# Designing a helical minibinder against GrpE

The target is GrpE from Candidatus Nealsonbacteria, a protein known in bacteria as the nucleotide exchange factor of the chaperone DnaK. The binding site is mostly helical, with hydrophobic side chains set among charged ones.

Target sequence: MTDKEDLKKELEECQKLKEEYLLGWKRERADFINFKKDEASRIERAVERTEEDIIEELLPVLDSIYLAEGVNPEDPCLEGVVKIKEMALNFFKKAGVEEIECLGKEFDPYCHEAVQMVDKPEEKDKIIEVIKRGYVFNGKVLRPAKVKVAK

Starting binder, 93 residues: SVIEPLLDALQDALDLVDNGGGSVAELAAAAVELLEELIEKFIDKAEADLLQPENGNPSPSMQAVIADYARSYRDQLEQLREQRKAEQAARRQ

Computed backbone of the complex, before any changes:
């Protein structure tokens, strides 16, 4: 009888110890998973910030390419300018950079900046001219498009 | 991701230097210089941002992961540079 009660007591203490080790293991595993999640998020944010910085450095270059393309259609450098423009646009496409749609669209203050209103009642509230192109990256407006809007 | 499209663009620009004529080759050469600079800036800045000591320093194992990541892309850039140097030397003969 007493030996049976002693064995039950030892079994209960062993089961308690096992539960304590399992709880400790589950806690340590959860801490490790949370640590790995936090490090992955940190890496992703640092990479995204750097990606945005690189793309933003390229926007003035792309602006200059478009200006050069429009200066003189008889310029012998035009073939080179067109090729470099195509390469830049292909890079933007692969990187996930999208140009903000403007001409013929309704003005949207979230992605367009109206720099001038023009008297054209037949096209009221529509964008009639693009002054500077705007771009979106990863759902974020990097730069709004500068446009003329009809009134 | 931006780094892989940058490496792709660099390869495309190098191909235009080799195969293009006149203004195409000249502008492509300028694009190569710009792209190499941007890739180096990307790698250096991403590595520096990841090693910043905010909310504690990165663990030694995370520092090694960051270093391996940066080394991999630096090696790819250097391979493209060595290819360009070898091709330029061959053309001058």
């Amino acid at each position: 009888m007493t030996d049976k009660e002693d064995l039950k007591k030892e079994l209960e203490e062993c089961q308690k110890l096992k539960e304590e080790y399992l709880l400790g293991w589950k806690r340590e595993r959860a801490d490790f998973i949370n640590f790995k999640k936090d490090e992955a998020s940190r890496i992703e944010r640092a990479v995204e910030r750097t990606e945005e910085d690189i793309i933003e450095e390229l926007l003035p270059v792309l602006d200059s390419i478009y200006l050069a393309e429009g200066v003189n259609p008889e310029d012998p450098c035009l073939e080179g300018v067109v090729k470099i423009k195509e390469m830049a646009l292909n890079f933007f496409k692969k990187a996930g950079v999208e140009e903000i749609e403007c001409l013929g669209k309704e003005f949207d203050p979230y992605c367009h900046e109206a720099v001038q209103m023009v008297d054209k009642p037949e096209e009221k509230d529509k964008i009639i001219e693009v002054i500077k192109r705007g771009y979106v990256f990863n759902g974020k407006v990097l730069r709004p498009a500068k446009v003329k809007v009809a009134k | 991701s931006v780094i892989e499209p940058l490496l792709d663009a660099l390869q495309d620009a190098l191909d235009l230097v080799d195969n293009g004529g006149g203004s195409v080759a000249e502008l492509a050469a300028a694009a190569v210089e710009l792209l190499e600079e941007l890739i180096e800036k990307f790698i250096d800045k991403a590595e520096a941002d990841l090693l910043q000591p905010e909310n504690g320093n990165p663990s030694p194992s995370m520092q090694a992961v960051i270093a391996d990541y940066a080394r991999s892309y630096r090696d790819q850039l250097e391979q493209l540079r060595e290819q360009r140097k070898a091709e330029q030397a061959a053309r001058r003969q």

The binder's first helix lies against target Met87, Phe91 and Lys94. Its second runs from around target Gly80, past Val61, Leu58 and Ile54, to Ile43, and its third reaches Glu39 and Ile43.

All structures and binding effects here are computed, not measured. Each candidate is made from and compared with the parent, the best design so far.

## 1. Leu50→Phe

Binder Leu50, in helix 2, packs against target Ile43 and Ala46. Relative to the parent, Leu50→Phe weakens the predicted association. The ring keeps Ile43 but loses Ala46, and distant binder Ser23 loses its hydrogen bond to the target Gly80 backbone. A rigid ring may fit here less well than leucine.

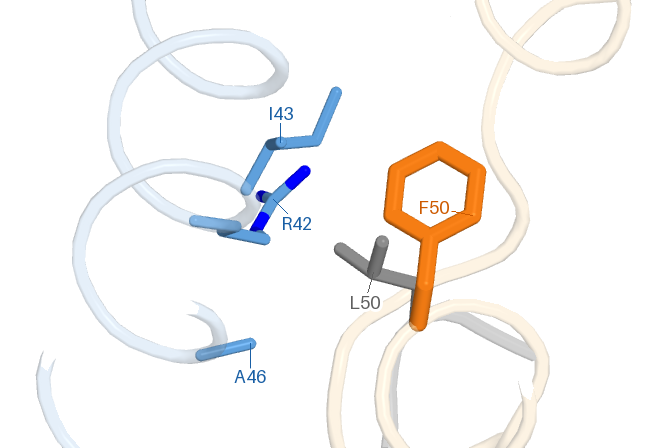
Leu50→Phe beside target Arg42, Ile43 and Ala46, with the old side chain gray, the new one orange and target residues blue. These views use one predicted model apiece and draw its polar contacts as dashes; the description keeps to bonds found in a majority of the models.

## 2. Ala13→Leu

Binder Ala13, in helix 1, touches target Met87. The change to leucine destabilizes the modelled complex. Leucine still meets Met87, but helix 2 loses its hydrogen bond to target Gly80 and its packing on Val81 and Lys83. The extra bulk may nudge that helix away.

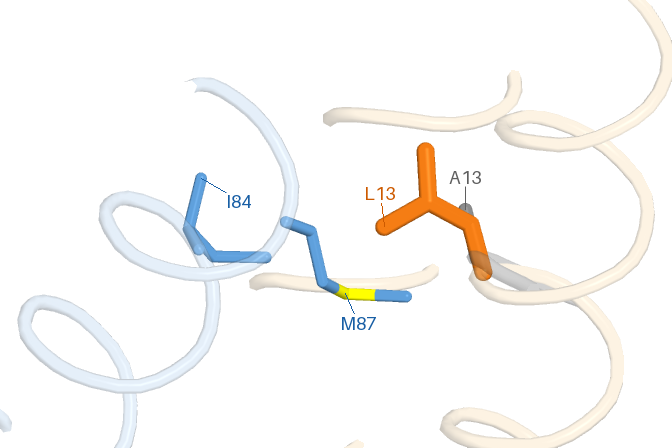
Ala13→Leu with target Ile84 and Met87.

## 3. Leu16→Gln

Binder Leu16, in helix 1, only grazes target Met87. Should the binder carry glutamine here, its affinity is expected to fall. Glutamine gains a contact with target Lys83, but a polar amide may be a poor substitute for leucine beside the hydrophobic Met87.

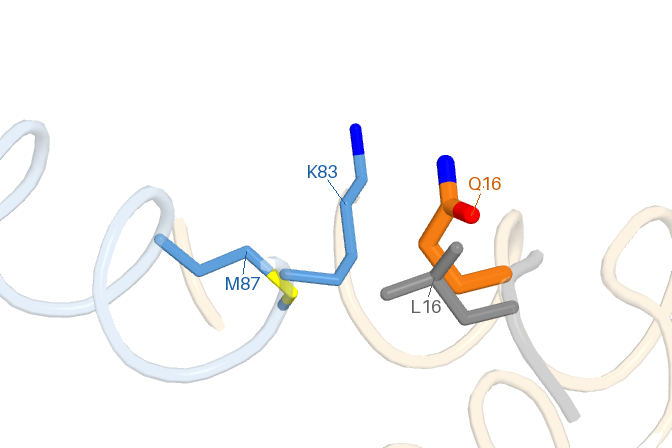
Leu16→Gln with target Lys83 and Met87.

## 4. Phe42→Tyr

Binder Phe42, in helix 2, rests on target Thr50, Glu51 and Ile54. The tyrosine variant's predicted grip is looser than the parent's. The ring keeps all three partners and binder Leu16 gains target Lys83, but binder Ser23 loses its bond to Gly80 and Val24 leaves Lys83. The added hydroxyl finds no hydrogen bond on the target and may be costly to bury.

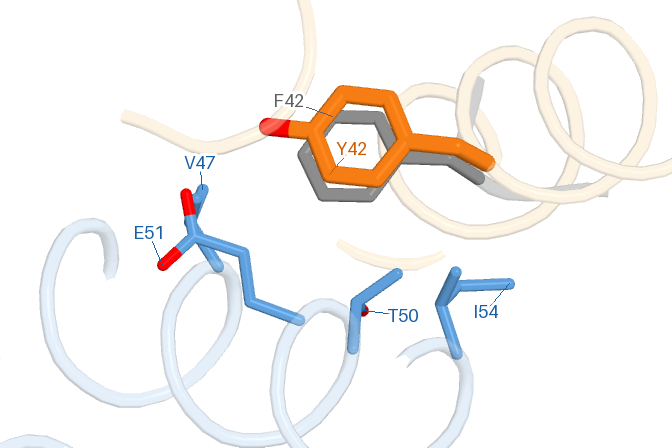
Phe42→Tyr with target Val47, Thr50, Glu51 and Ile54.

## 5. Leu16→Phe

Binder Leu16, at the edge of target Met87, now becomes aromatic. The consequence is greatly weakened predicted binding, and the binder has no reliable placement. Since glutamine also fares worse, this position may need both leucine's hydrophobicity and its shape.

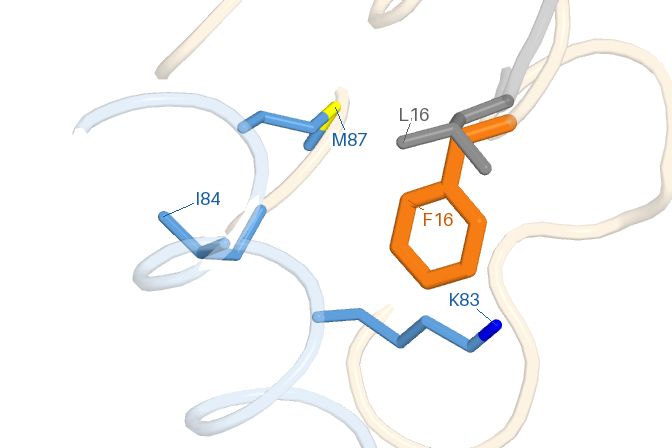
Leu16→Phe with target Lys83, Ile84 and Met87.

## 6. Asp8→Asn/Phe42→Leu

Binder Asp8, in helix 1, forms a salt bridge with target Lys94, while Phe42 covers target Thr50, Glu51 and Ile54. This candidate's computed interface is likely far worse than the parent's, and its docking is uncertain. Asparagine gives up the charge and leucine the broad ring; either or both could be responsible.

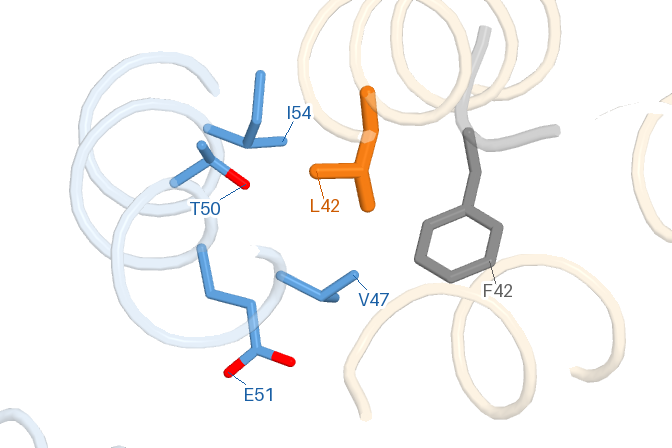
Phe42→Leu with target Val47, Thr50, Glu51 and Ile54.

## 7. Pro5→Lys

Binder Pro5, early in helix 1, packs on target Phe91, Lys94 and Ala95. Compared with the parent, lysine sharply weakens the predicted association, and no convincing complex forms. A positive charge may be repelled by target Lys94, and it also suits the start of a helix poorly.

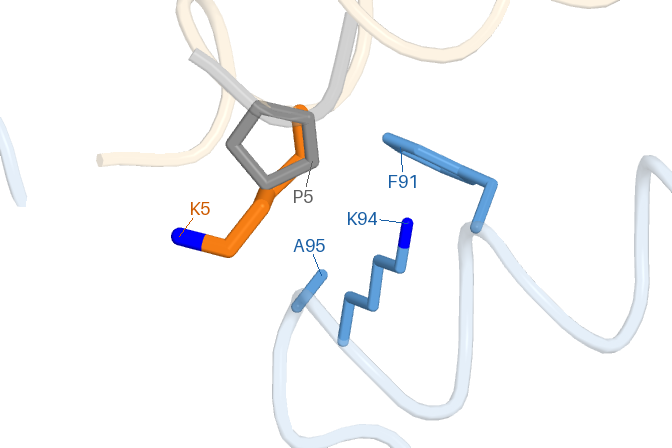
Pro5→Lys with target Phe91, Lys94 and Ala95.

## 8. Leu50→Tyr

Binder Leu50 contacts target Ile43 and Ala46. Tyrosine in its place makes the modelled complex less stable. It hydrogen-bonds to target Glu39 and packs on Arg42 and Ile43. As with phenylalanine, though, both the Ala46 contact and binder Ser23's bond to Gly80 disappear, suggesting that a ring here shifts how the binder sits.

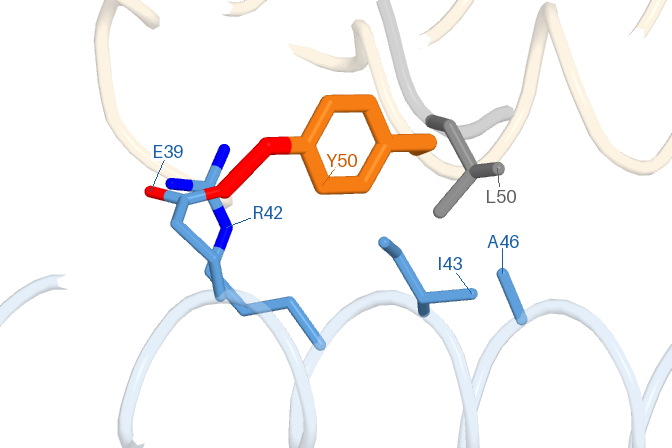
Leu50→Tyr with target Glu39, Arg42, Ile43 and Ala46.

## 9. Phe42→Met

Binder Phe42 spans target Thr50, Glu51 and Ile54. If it becomes methionine, predicted affinity falls steeply, leaving no dependable binding geometry. Methionine is hydrophobic but thin and flexible. Together with the tyrosine result, this suggests the patch prefers a flat, wholly nonpolar ring.

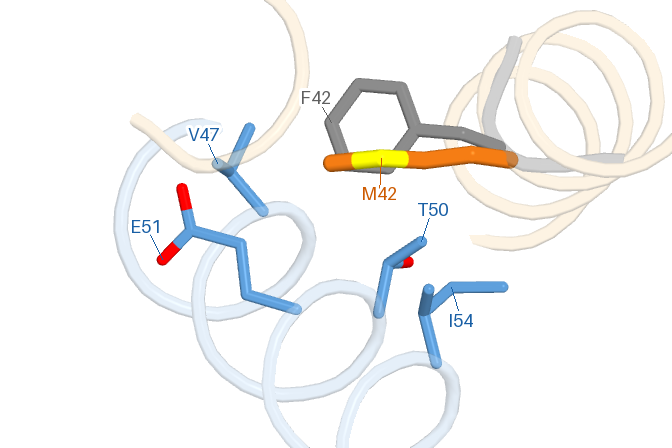
Phe42→Met with target Val47, Thr50, Glu51 and Ile54.

## 10. Leu38→Arg

Binder Leu38, midway along helix 2, packs on target Leu58. The arginine variant's modelled hold is far looser, and its position on the target is unresolved. The likely cost is forcing a charge into a leucine-to-leucine contact, which nearby target Glu57 apparently cannot offset.

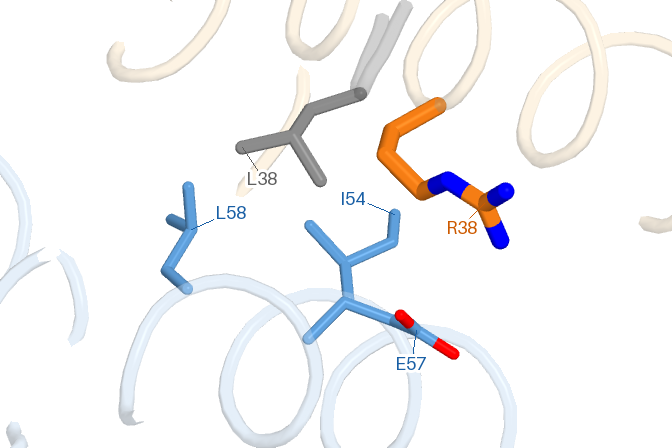
Leu38→Arg with target Ile54, Glu57 and Leu58.

## 11. Lys45→Thr

Binder Lys45, in helix 2, touches target Thr50 and forms a salt bridge with Asp53. With threonine, predicted binding is roughly preserved, and the parent stays. Threonine keeps Thr50 but loses Asp53, while binder Lys41 adds packing on target Glu57. The lost bridge may be worth little, as is common for exposed ion pairs.

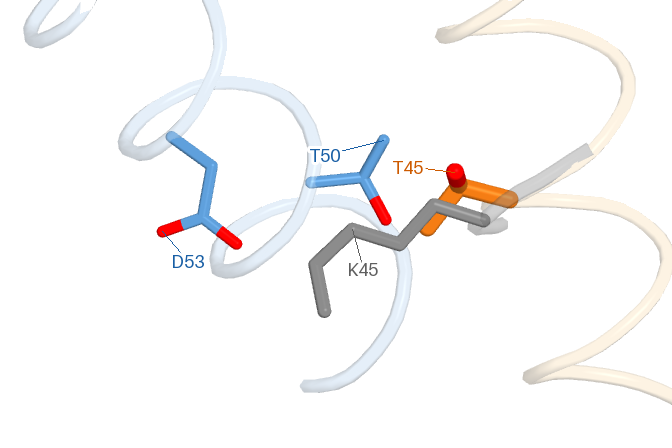
Lys45→Thr with target Thr50 and Asp53.

## 12. Ser59→Asn

Binder Ser59, in the loop before helix 3, lightly brushes target Glu39. The computed interface with asparagine is likely worse than the parent's. The new residue only skims target Phe35, and binder Ser23 loses its bond to Gly80. These contacts do not clearly explain the decline.

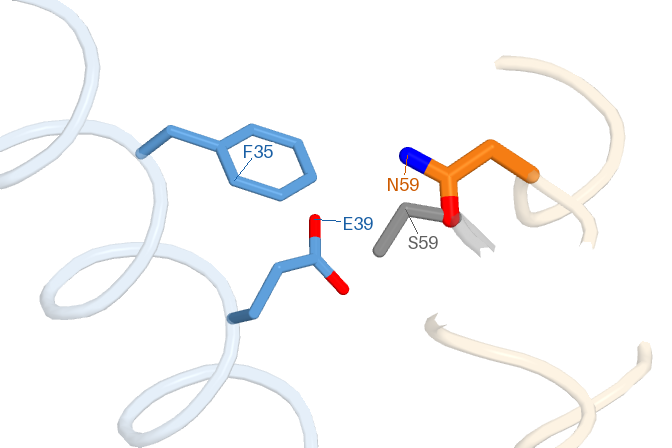
Ser59→Asn with target Phe35 and Glu39.

## 13. Ala13→Ile/Met62→Thr

Binder Ala13 meets target Met87, and Met62, in helix 3, lies on target Glu39 and Ile43. Relative to the parent, the pair greatly weakens the predicted association, and the binder cannot be placed with confidence. Isoleucine may crowd position 13, and threonine may be too short to reach Ile43, but their effects cannot be separated.

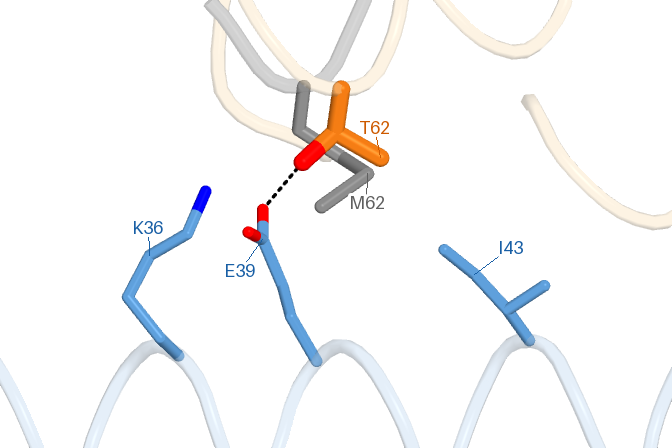
Met62→Thr with target Lys36, Glu39 and Ile43.

## 14. Leu34→Arg/Leu38→Met

Binder Leu34 and Leu38, a turn apart in helix 2, pack on target Val61 and Leu58 respectively. Together the changes strongly destabilize the modelled complex, which has no trustworthy arrangement. A charge against Val61 is a plausible cause, although methionine may also fit Leu58 poorly.

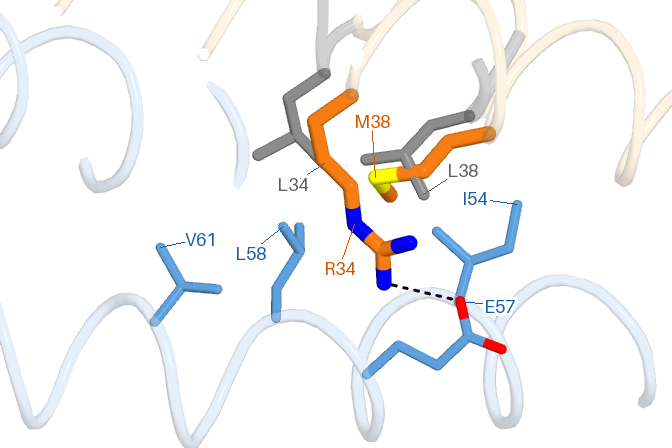
Leu34→Arg/Leu38→Met with target Ile54, Glu57, Leu58 and Val61.

## 15. Pro5→Ile/Ala13→Asn

Binder Pro5 contacts target Phe91, Lys94 and Ala95, and Ala13 contacts Met87. Should the binder carry both changes, its affinity is expected to drop sharply. No well-defined complex emerges. Asparagine puts a polar group beside Met87, and branched isoleucine may suit the start of helix 1 poorly; neither is tested alone.

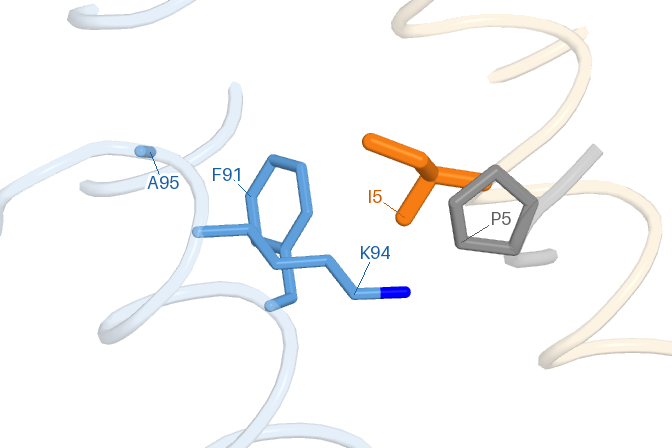
Pro5→Ile with target Phe91, Lys94 and Ala95.

## 16. Pro5→Asp/Asp49→Asn

Binder Pro5 sits on target Phe91, Lys94 and Ala95, while Asp49, in helix 2, makes only marginal contact with target Thr50. This variant's predicted grip is tighter, and it becomes the parent.

Asp5 keeps Phe91 and Lys94, and Asn49 packs on target Ala46 and hydrogen-bonds to Thr50. Binder Lys41 gains packing on target Glu57, and Lys45 gains a salt bridge to it while leaving Thr50. Binder Val2 loses target Ile55. Aspartate may suit the helix start and the positive Lys94, though no salt bridge appears between them, while asparagine removes a negative charge facing an acidic stretch of the target. Either change could account for the gain.

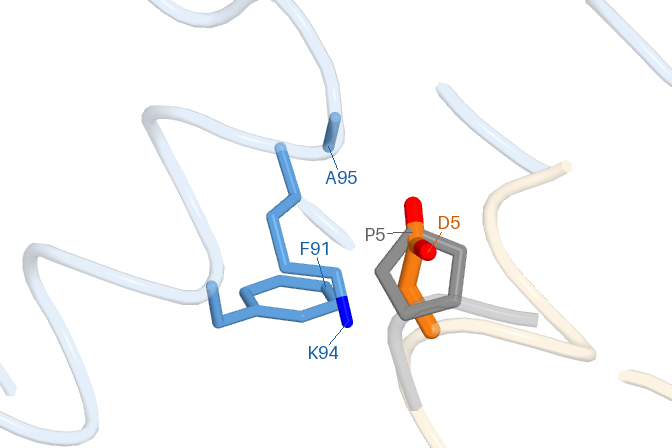
Pro5→Asp with target Phe91, Lys94 and Ala95.

## 17. Arg71→Pro

Binder Arg71, in helix 3, has no lasting contact with the target. The consequence of proline here is strengthened predicted binding, and the change is kept.

Proline makes no steady contact either. Elsewhere, binder Ile66 gains target Ile43, Ser59 forms a backbone hydrogen bond with Glu39, and Leu16 reaches Lys83, while Leu50 loses Ala46. Proline tends to bend helices, so it may reposition helix 3, but the contacts do not establish this.

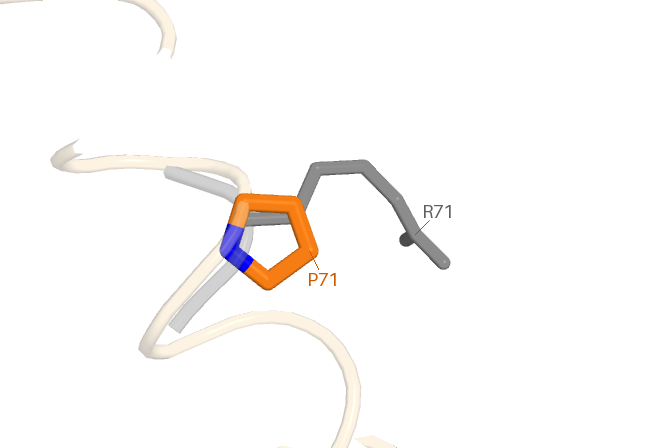
Arg71→Pro, with no target residue close enough to be drawn.

## The final design

The best design carries Pro5→Asp/Asp49→Asn/Arg71→Pro. It is predicted to bind far better than the starting binder, with a confidently modelled interface.

Final sequence: SVIEDLLDALQDALDLVDNGGGSVAELAAAAVELLEELIEKFIDKAEANLLQPENGNPSPSMQAVIADYAPSYRDQLEQLREQRKAEQAARRQ

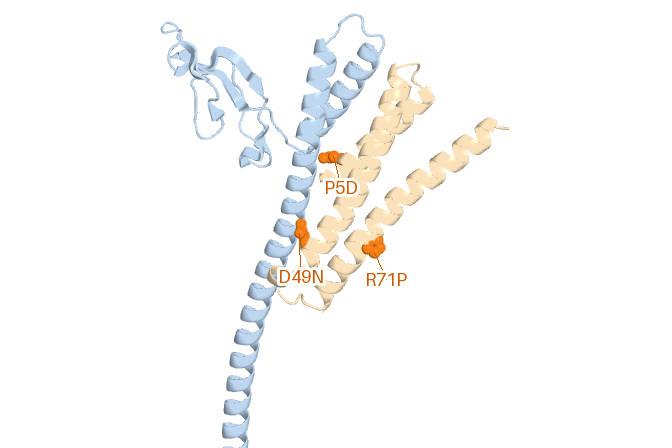
The final complex, with the target pale blue, the binder pale orange and side chains that differ from the start as orange spheres.

## What this target wants from a binder

The predictions favor a hydrophobic stripe along helix 2: binder Leu34 on target Val61, Leu38 on Leu58, Phe42 on Thr50, Glu51 and Ile54, and Leu50 on Ile43. Position 42 does best with phenylalanine, and positions 16 and 50 with leucine. Position 13 appears to need a small residue. Binder Leu6 on target Phe91, Leu27 on Val81 and Ile84, Ile66 on Ile43 and Tyr69 on Val47 extend the packing but are never varied; Met62, also on Ile43, is changed only in a pair.

Around this stripe, the models favor complementary polar groups: binder Asp5 and Asp8 near target Lys94, Lys41 and Lys45 facing Glu57, and Asn49 bonding to Thr50, though the changes at 5 and 49 are supported only together. Binder Ser59 bonds to target Glu39, and Ser23 to the backbone of Pro76 and Gly80, the latter bond being lost in several candidates predicted to be weaker. Position 45 tolerates threonine in the starting design, and proline is favored at 71, apparently indirectly.

The predictions argue against arginine in the hydrophobic stripe, lysine at position 5, asparagine at 59, extra bulk at 13 and aromatic rings at 16 or 50. A new contact, even a hydrogen bond, is not enough if the fit elsewhere suffers.